The target is a PRC-barrel domain-containing protein from Methanobacteriaceae, and the chain shown may be only one of its domains. The binder is a 65-residue minibinder that meets it with two helices. Every structure and ranking here is computed; no binding is measured.

Target sequence: MNAKKIKGMKVLDNNGIQIGKVSDLGIECEQFKIRNILISTGGIFSKKYFTVNIEEIDKIDSNMYLKSSKEEQNIAVPLEELKVSSPEGYFFKNFQNRIVKTNEEPLLGLIKDIVFNLKDDLAFDVVIEKLHGGPLGKPSFTASLEDFSNVDILMTLKLDKNEIKKRLKLSKHKMF

Starting binder sequence: HRGEPMTEEEREQIREVIRQAYAELDRVLNSDIDLSDEEQEEARALSVSIFNLEEALAESDRLAQ

Structure prediction before any mutation:
Amino acid sequence: MNAKKIKGMKVLDNNGIQIGKVSDLGIECEQFKIRNILISTGGIFSKKYFTVNIEEIDKIDSNMYLKSSKEEQNIAVPLEELKVSSPEGYFFKNFQNRIVKTNEEPLLGLIKDIVFNLKDDLAFDVVIEKLHGGPLGKPSFTASLEDFSNVDILMTLKLDKNEIKKRLKLSKHKMF
Amino acid sequence: HRGEPMTEEEREQIREVIRQAYAELDRVLNSDIDLSDEEQEEARALSVSIFNLEEALAESDRLAQ
């Protein structure tokens, strides 16, 4: 499950009533954990937002389905009124495009996406896209929290060139 | 972010990343070939990332006075 794929999905309550659309993912970037889903509702000029804890998600297919009803949700508020627990790295959009470096390459690539599974402990992996692509586009690979020596404004991988090359080879073998 | 200034080693690592990011931006923007949509997005993403790194250095300078 990719963050980019989930963005814009309809959110339905346990009665099948649409209560909004996914606007972003709330994350704890230093722990690589999904926290909640930011849901937008309302009209073009009066968009309002609320969050739903990730544990309240029943399933995700073409839509996102909640375990609870519309009436059980928090009241939607303008974005600036939304209470957030951490001022930094709250949403995937603020984490996206962080520079990834290694000891060998000060500018390896950028974080482009995160991947998670609802069945796991809500940990995510990051998708790193290298800046220099070949004829088939820019190569990308995944990394977990354990692969980083530093998680901050710069993301430092402790993988060497051979380990990265292996991951890039695996990514190129994805089937369609 | 953090409430303490960066070490000089951390600052130099960030400055080196910024230097390489500007060099990459220059290579993309001064190509003899028209920029693809992917290259335009790369340039935009690099520009935002550079801004964020420069802001982090400035904040560290303010904390160190």
């Amino acid at each position: 499950m990719n963050a980019k794929k989930i963005k814009g999905m309809k959110v339905l309550d346990n009665n099948g009533i649409q209560i909004g659309k996914v606007s972003d993912l709330g994350i704890e970037c230093e722990q690589f954990k999904i926290r909640n889903i930011l849901i937008s509702t309302g009209g073009i000029f009066s968009k309002k937002y609320f969050t739903v804890n990730i544990e309240e998600i029943d399933k995700i297919d073409s839509n996102m389905y909640l375990k609870s009803s519309k009436e059980e949700q928090n009241i939607a508020v303008p974005l600036e009124e939304l209470k957030v627990s951490s001022p930094e790295g709250y949403f995937f959009k603020n984490f996206q495009n962080r520079i990834v470096k290694t000891n060998e390459e000060p500018l390896l690539g950028l974080i482009k996406d995160i991947v998670f599974n609802l069945k796991d402990d809500l940990a995510f992996d990051v998708v790193i896209e290298k800046l220099h692509g070949g004829p088939l586009g820019k190569p990308s690979f995944t990394a977990s929290l354990e692969d980083f020596s530093n998680v901050d404004i710069l993301m430092t991988l402790k993988l060497d060139k051979n380990e990265i090359k292996k991951r890039l080879k695996l990514s190129k073998h994805k089937m369609f | 972010h953090r409430g303490e200034p960066m070490t000089e080693e951390e600052r130099e690592q960030i400055r080196e990343v910024i230097r390489q990011a500007y060099a990459e931006l220059d290579r993309v923007l001064n190509s003899d070939i028209d920029l693809s949509d992917e290259e335009q997005e790369e340039a935009r993403a690099l520009s935002v990332s550079i801004f964020n790194l420069e802001e982090a250095l400035a904040e560290s300078d303010r904390l160190a006075q």

The target's site combines strands and loops. Ile99, Leu107, Leu110, Leu131, Ile153 and Leu154 offer nonpolar surface. Around them lie charged Lys112, Lys138 and Asp152, polar Asn97 and His132, and the loop glycines Gly133 and Gly134. The binder's helix 1 faces mainly Ile99, Pro106, Leu107 and Leu154, while helix 2 reaches Asn97, Leu131, Lys138 and Ile153.

### Trial 1: Glu24 to Phe

Problem: Glu24 sits on binder helix 1. What follows from the mutation Glu24 to Phe?

Solution: The variant ranks higher and becomes the running best. Glu24 touches the target's Leu107 and His132, with a hydrogen bond to His132. Phe24 gives up that bond but covers Leu107, Leu131, His132 and Gly133. An aromatic ring probably suits this largely nonpolar patch better than a carboxylate.

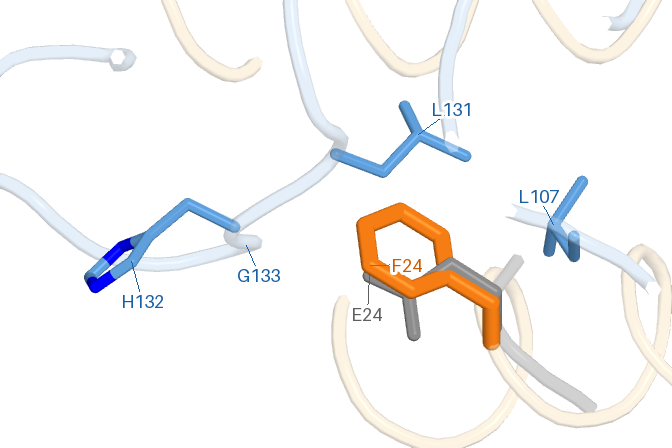
Glu24 to Phe, old side chain gray and new one orange, with target residues Leu107, Leu131, His132 and Gly133 in blue. Each close-up shows one of several predicted models, with close polar atoms joined by dashes; the text follows the consensus of the predictions, so the two can differ.

### Trial 2: Glu10 to Arg

Problem: Glu10 lies near the start of helix 1. Does reversing its charge, Glu10 to Arg, matter?

Solution: Yes: the design ranks higher and is carried forward. Glu10 has no steady target contact, whereas Arg10 forms a salt bridge with Asp152 and hydrogen bonds to Asn150, Thr156 and the backbone of Leu154. Positive charge beside the target's acidic Asp152 is the likely benefit.

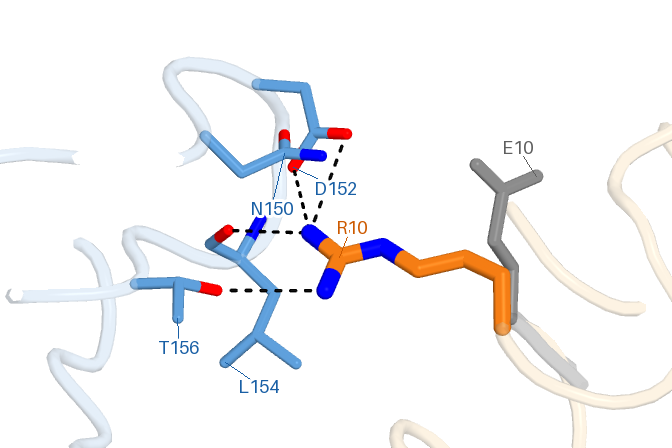
Glu10 to Arg, with target residues Asn150, Asp152, Leu154 and Thr156.

### Trial 3: Leu46 to Pro

Problem: Leu46 is in helix 2. Can proline take its place?

Solution: This mutation ranks far lower, so the running best stays. Leu46 rests against Ile99 and Leu131; Pro46 keeps Leu131 and meets Leu110 but loses Ile99. Contacts from Ile14, Glu42 and Ala45 also disappear. Proline fits poorly inside helices, which may explain the wider disturbance.

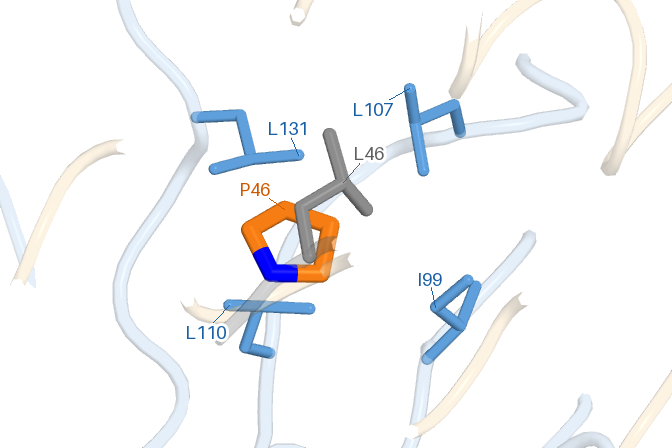
Leu46 to Pro, with target residues Ile99, Leu107, Leu110 and Leu131.

### Trial 4: Asn52 to Gln

Problem: Asn52, also on helix 2, can be lengthened while staying an amide. Is Asn52 to Gln noticed?

Solution: Hardly: the two designs rank level, and the running best is kept. Both side chains only graze the target's Ile153, so the extra length probably finds little to hold.

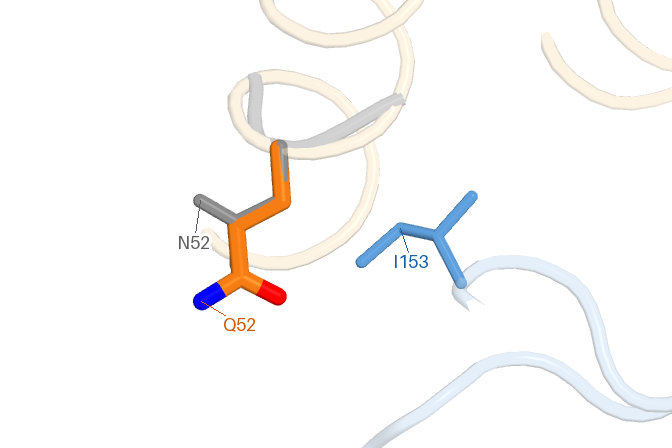
Asn52 to Gln, beside target residue Ile153.

### Trial 5: Arg10 to Tyr, Gln20 to Tyr, Glu42 to Asp

Problem: Three mutations arrive together: Arg10 to Tyr and Gln20 to Tyr on helix 1, and Glu42 to Asp on helix 2. How does the set fare?

Solution: It ranks far lower and is dropped. In the running best, Arg10 bridges to Asp152, Gln20 lies against Pro106 and Leu107, and Glu42 touches Leu131 and Lys138. The variant's predicted placement is too uncertain to read new contacts, so the blame cannot be divided.

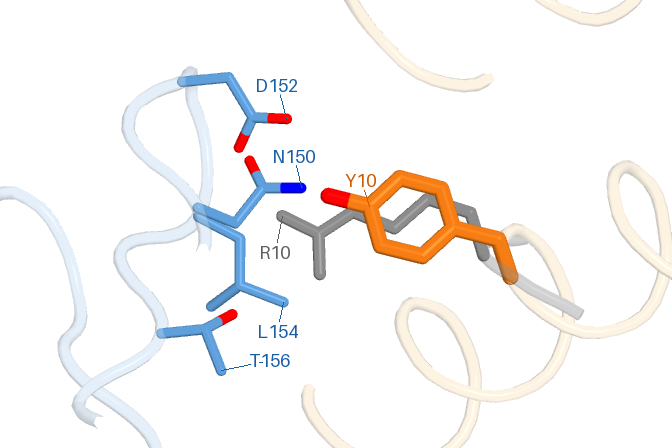
Arg10 to Tyr, laid onto the earlier design's pose, near target residues Asn150, Asp152, Leu154 and Thr156.

### Trial 6: Ile14 to Arg, Glu42 to Arg, Leu53 to Met

Problem: Helix 1 takes Ile14 to Arg, while helix 2 takes Glu42 to Arg and Leu53 to Met. Do two added positive charges help?

Solution: The trio ranks far lower, and the running best stands. Arg14 gains a salt bridge with Asp152 but gives up Ile14's contact with Leu154. Arg42 pairs with Glu129 and loses Lys138, while Met53 keeps Ile153 and Leu154 and adds Ile99. Arg10 also loses its hold on Leu154. New charge pairs perhaps do not repay the lost contacts, though no single mutation can be blamed.

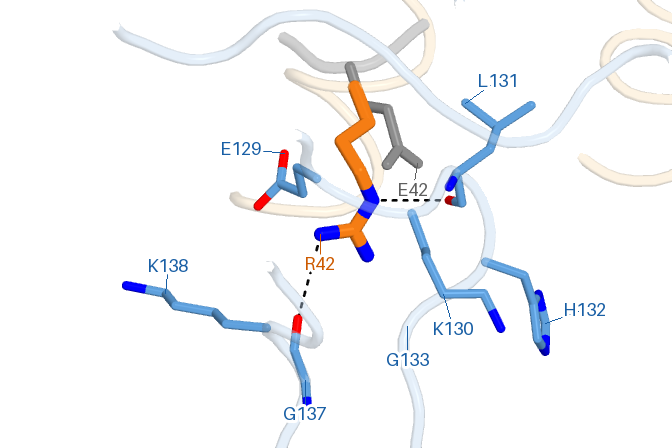
Glu42 to Arg, with target residues Glu129, Leu131 and Lys138 among those drawn.

### Trial 7: Glu39 to Gln

Problem: Glu39 begins the target-facing stretch of helix 2. What if it loses its charge, as Glu39 to Gln?

Solution: The ranking stays level, so the mutation is not adopted. Glu39 merely skims Gly134 and Pro135; Gln39 settles against both and hydrogen-bonds to the backbone of Gly133. The contacts look richer, yet they do not explain why the ranking fails to move.

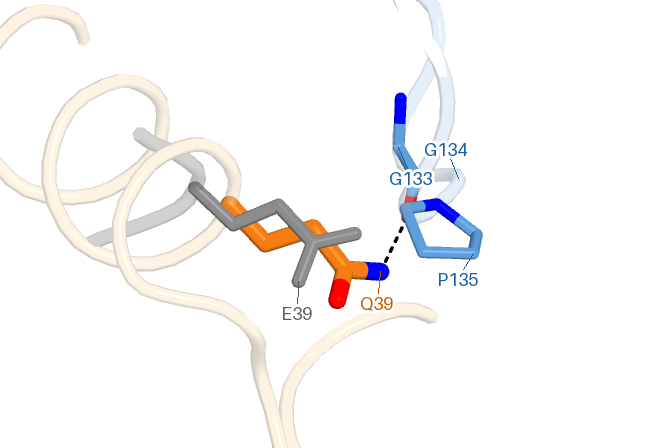
Glu39 to Gln, with target residues Gly133, Gly134 and Pro135.

### Trial 8: Glu16 to Tyr, Val17 to Asp, Glu38 to Trp

Problem: Glu16 to Tyr and Val17 to Asp change helix 1, and Glu38 to Trp changes helix 2. Can the interface absorb all three?

Solution: It ranks far lower, leaving the running best in place. Tyr16 loses Glu16's contact with Pro106. Asp17 gains a salt bridge with Lys101 but drops Val17's contacts with Ile99 and Pro106. Trp38 still touches Lys138 without Glu38's salt bridge. Placing a charge where Val17 meets nonpolar residues is a plausible cost, but the mutations are not separated.

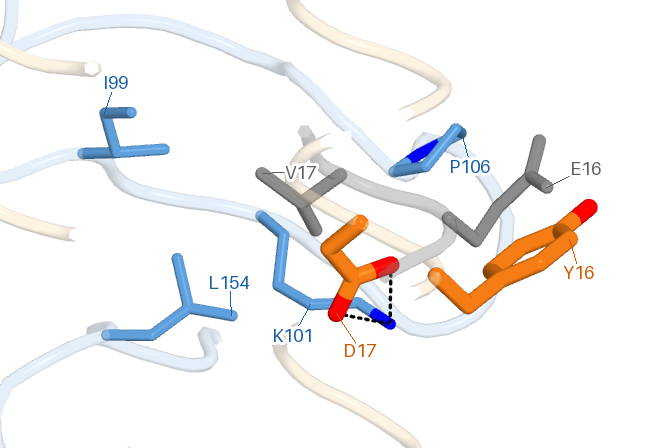
Val17 to Asp and Glu16 to Tyr, with target residues Ile99, Lys101, Pro106 and Leu154.

### Trial 9: Leu53 to Ile

Problem: Leu53 sits toward the end of helix 2. Is its isomer, Leu53 to Ile, an equal substitute?

Solution: No, the variant ranks lower and is set aside. Leu53 touches Ile153 and Leu154; Ile53 keeps Leu154 and gains Ile99 but loses Ile153, and Ile14 lets go of Leu154. Polarity is unchanged, so side-chain shape probably matters.

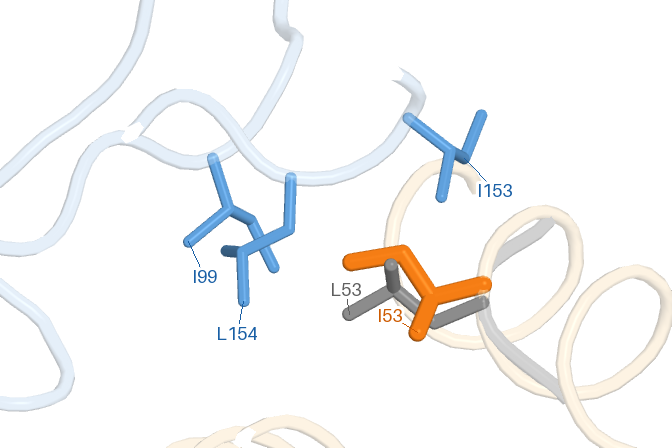
Leu53 to Ile, with target residues Ile99, Ile153 and Leu154.

### Trial 10: Arg10 to Val, Ile14 to Glu, Glu42 to Gln

Problem: On helix 1, Arg10 becomes Val and Ile14 becomes Glu; on helix 2, Glu42 becomes Gln. What does this exchange of charge and greasiness do?

Solution: The combination ranks far lower and goes no further. Val10 cannot form Arg10's salt bridge with Asp152, and Glu14 puts a charge where Ile14 meets Leu154. Both are reasonable suspects, but the modelled placement is unreliable and the mutations remain entangled.

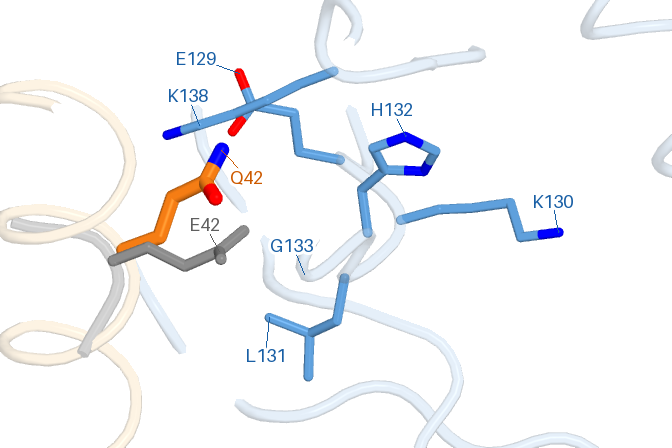
Glu42 to Gln, laid onto the earlier design's pose, near target residues Glu129, Leu131, His132 and Lys138.

### Trial 11: Ser49 to Tyr

Problem: Ser49 is a small residue on helix 2. Is there room for Ser49 to Tyr?

Solution: Apparently not: it ranks far lower, and the running best remains. Ser49 hydrogen-bonds to the backbone of Asn97 and touches Ile99. Tyrosine's bulk probably does not fit so close to the target, although the uncertain model shows no dependable new contacts.

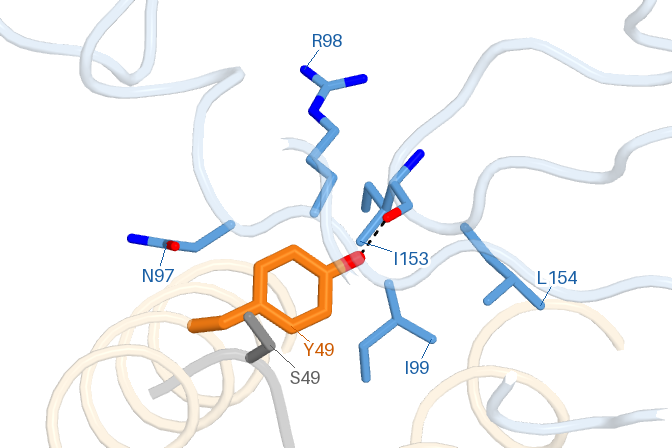
Ser49 to Tyr, with target residues Asn97, Ile99, Ile153 and Leu154 among those drawn.

### Trial 12: Val17 to Trp

Problem: Val17 is in the middle of helix 1. Does a much larger nonpolar side chain, Val17 to Trp, improve on it?

Solution: It ranks far lower and is not kept. Val17 already touches Ile99, Lys101, Pro106 and Leu154. Trp17 has no trustworthy predicted position; its size is the likely difficulty, since it remains nonpolar.

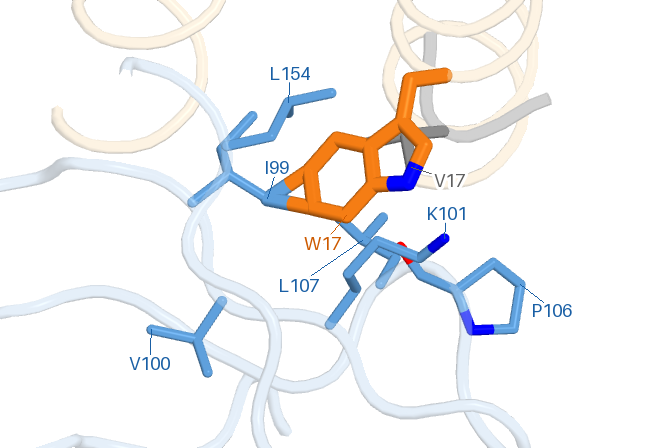
Val17 to Trp, with target residues Ile99, Lys101, Pro106 and Leu154 among those drawn.

### Trial 13: Ala21 to Ser

Problem: Ala21 is another small helix 1 residue. Does adding a hydroxyl, Ala21 to Ser, register?

Solution: The designs rank level, so the running best is unchanged. Ala21 rests on Leu107, while Ser21 makes only slight contact with Ile99 and Leu107. The change in size is small, which may be why it is tolerated.

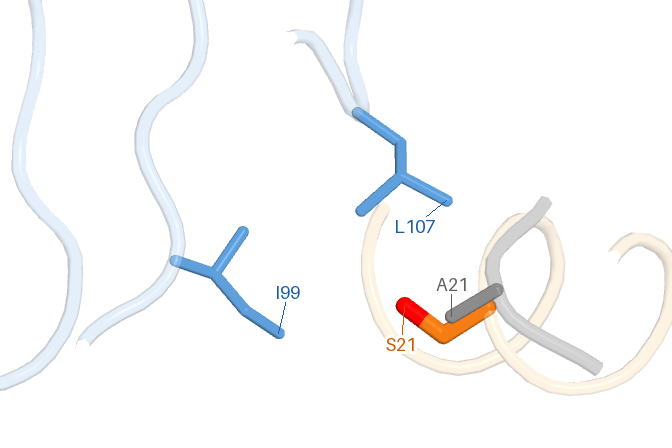
Ala21 to Ser, with target residues Ile99 and Leu107.

### Trial 14: Gln20 to Ile, Glu38 to Gln, Ala45 to Gln

Problem: Gln20 to Ile falls on helix 1, with Glu38 to Gln and Ala45 to Gln on helix 2. Does this set work?

Solution: It ranks far lower and is discarded. Gln20 normally touches Pro106 and Leu107, Glu38 forms a salt bridge with Lys138, and Ala45 sits against Asn97. Removing Glu38's charge and enlarging Ala45 could each hurt, but the model is too unsure to tell them apart.

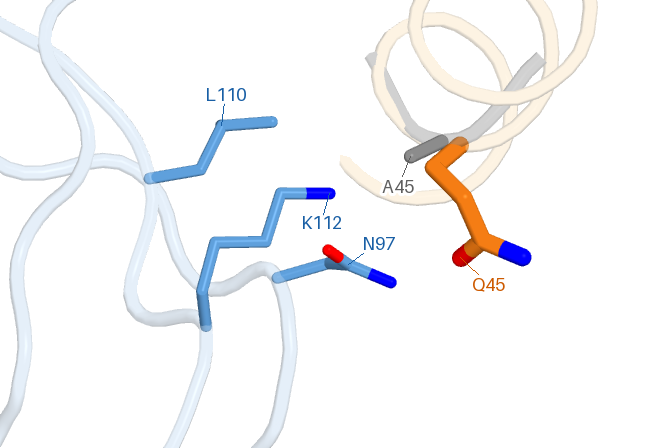
Ala45 to Gln, laid onto the earlier design's pose, near target residues Asn97, Leu110 and Lys112.

### Trial 15: Glu39 to Gln, Ala45 to Gly, Ser49 to Gly

Problem: Three helix 2 mutations come together: Glu39 to Gln, Ala45 to Gly and Ser49 to Gly. What is the result of trimming two side chains beside a new amide?

Solution: The set ranks higher and becomes the running best. Gln39 hydrogen-bonds to the backbone of Gly133, while Gly45 and Gly49 touch the target only lightly, and Ser49's bond to Asn97 is gone. Elsewhere, Glu41 gains a salt bridge with Lys112 and Glu42 a hydrogen bond to Gly133's backbone. Gln39 alone ranks level in Trial 7, so the gain seems to need at least one glycine; which one is unresolved.

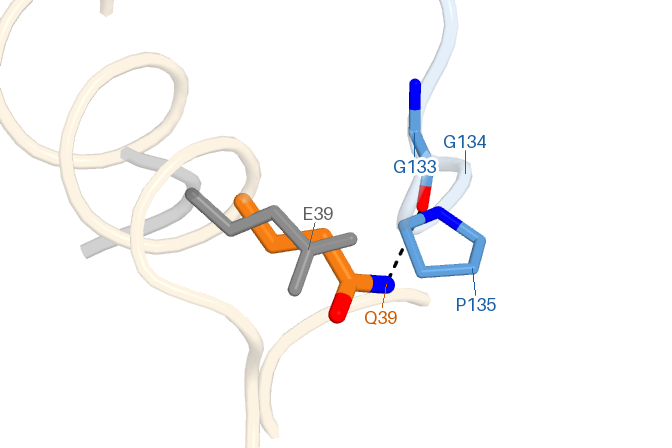
Glu39 to Gln, with target residues Gly133, Gly134 and Pro135.

### The final design

The Trial 15 design is the overall best and ranks far higher than the start, with a confidently predicted interface. It carries Arg10, Phe24, Gln39, Gly45 and Gly49.

Final binder sequence: HRGEPMTEERREQIREVIRQAYAFLDRVLNSDIDLSDEQQEEARGLSVGIFNLEEALAESDRLAQ

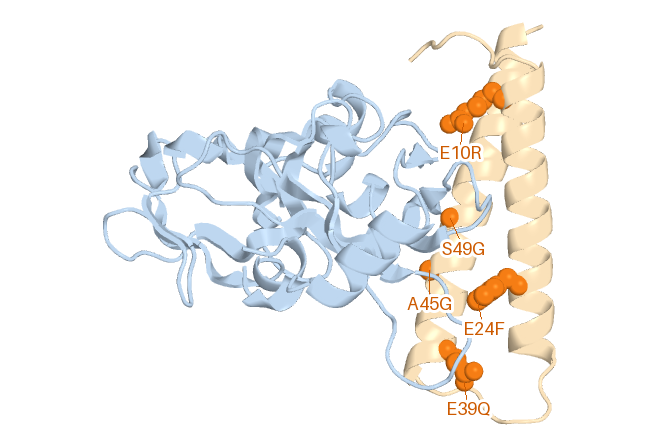
The whole final complex, target pale blue and binder pale orange, with side chains that differ from the start as orange spheres.

### What this target wants from a binder

The predictions favor a nonpolar core flanked by matched polar contacts. On helix 1, position 24 favors an aromatic ring against Leu131 and His132, and position 17 favors a compact nonpolar side chain: Trp ranks far lower alone, and Asp does so within a group. Position 10 favors a positive charge facing Asp152. On helix 2, leucine is the best choice seen at positions 46 and 53, where proline and isoleucine, respectively, rank lower.

Position 49 needs something small, as Tyr ranks far lower. Glycine at 45 and 49 appears only in a successful group, so its separate value is open. Gln39 is acceptable, and positions 21 and 52 tolerate their one modest change each. Glu42 is best left alone for now: Asp, Arg and Gln all appear in groups that rank far lower, though none is tested singly. Above all, the predictions advise against bulk where a helix runs close to the target, proline within helix 2, and charge in place of nonpolar contacts.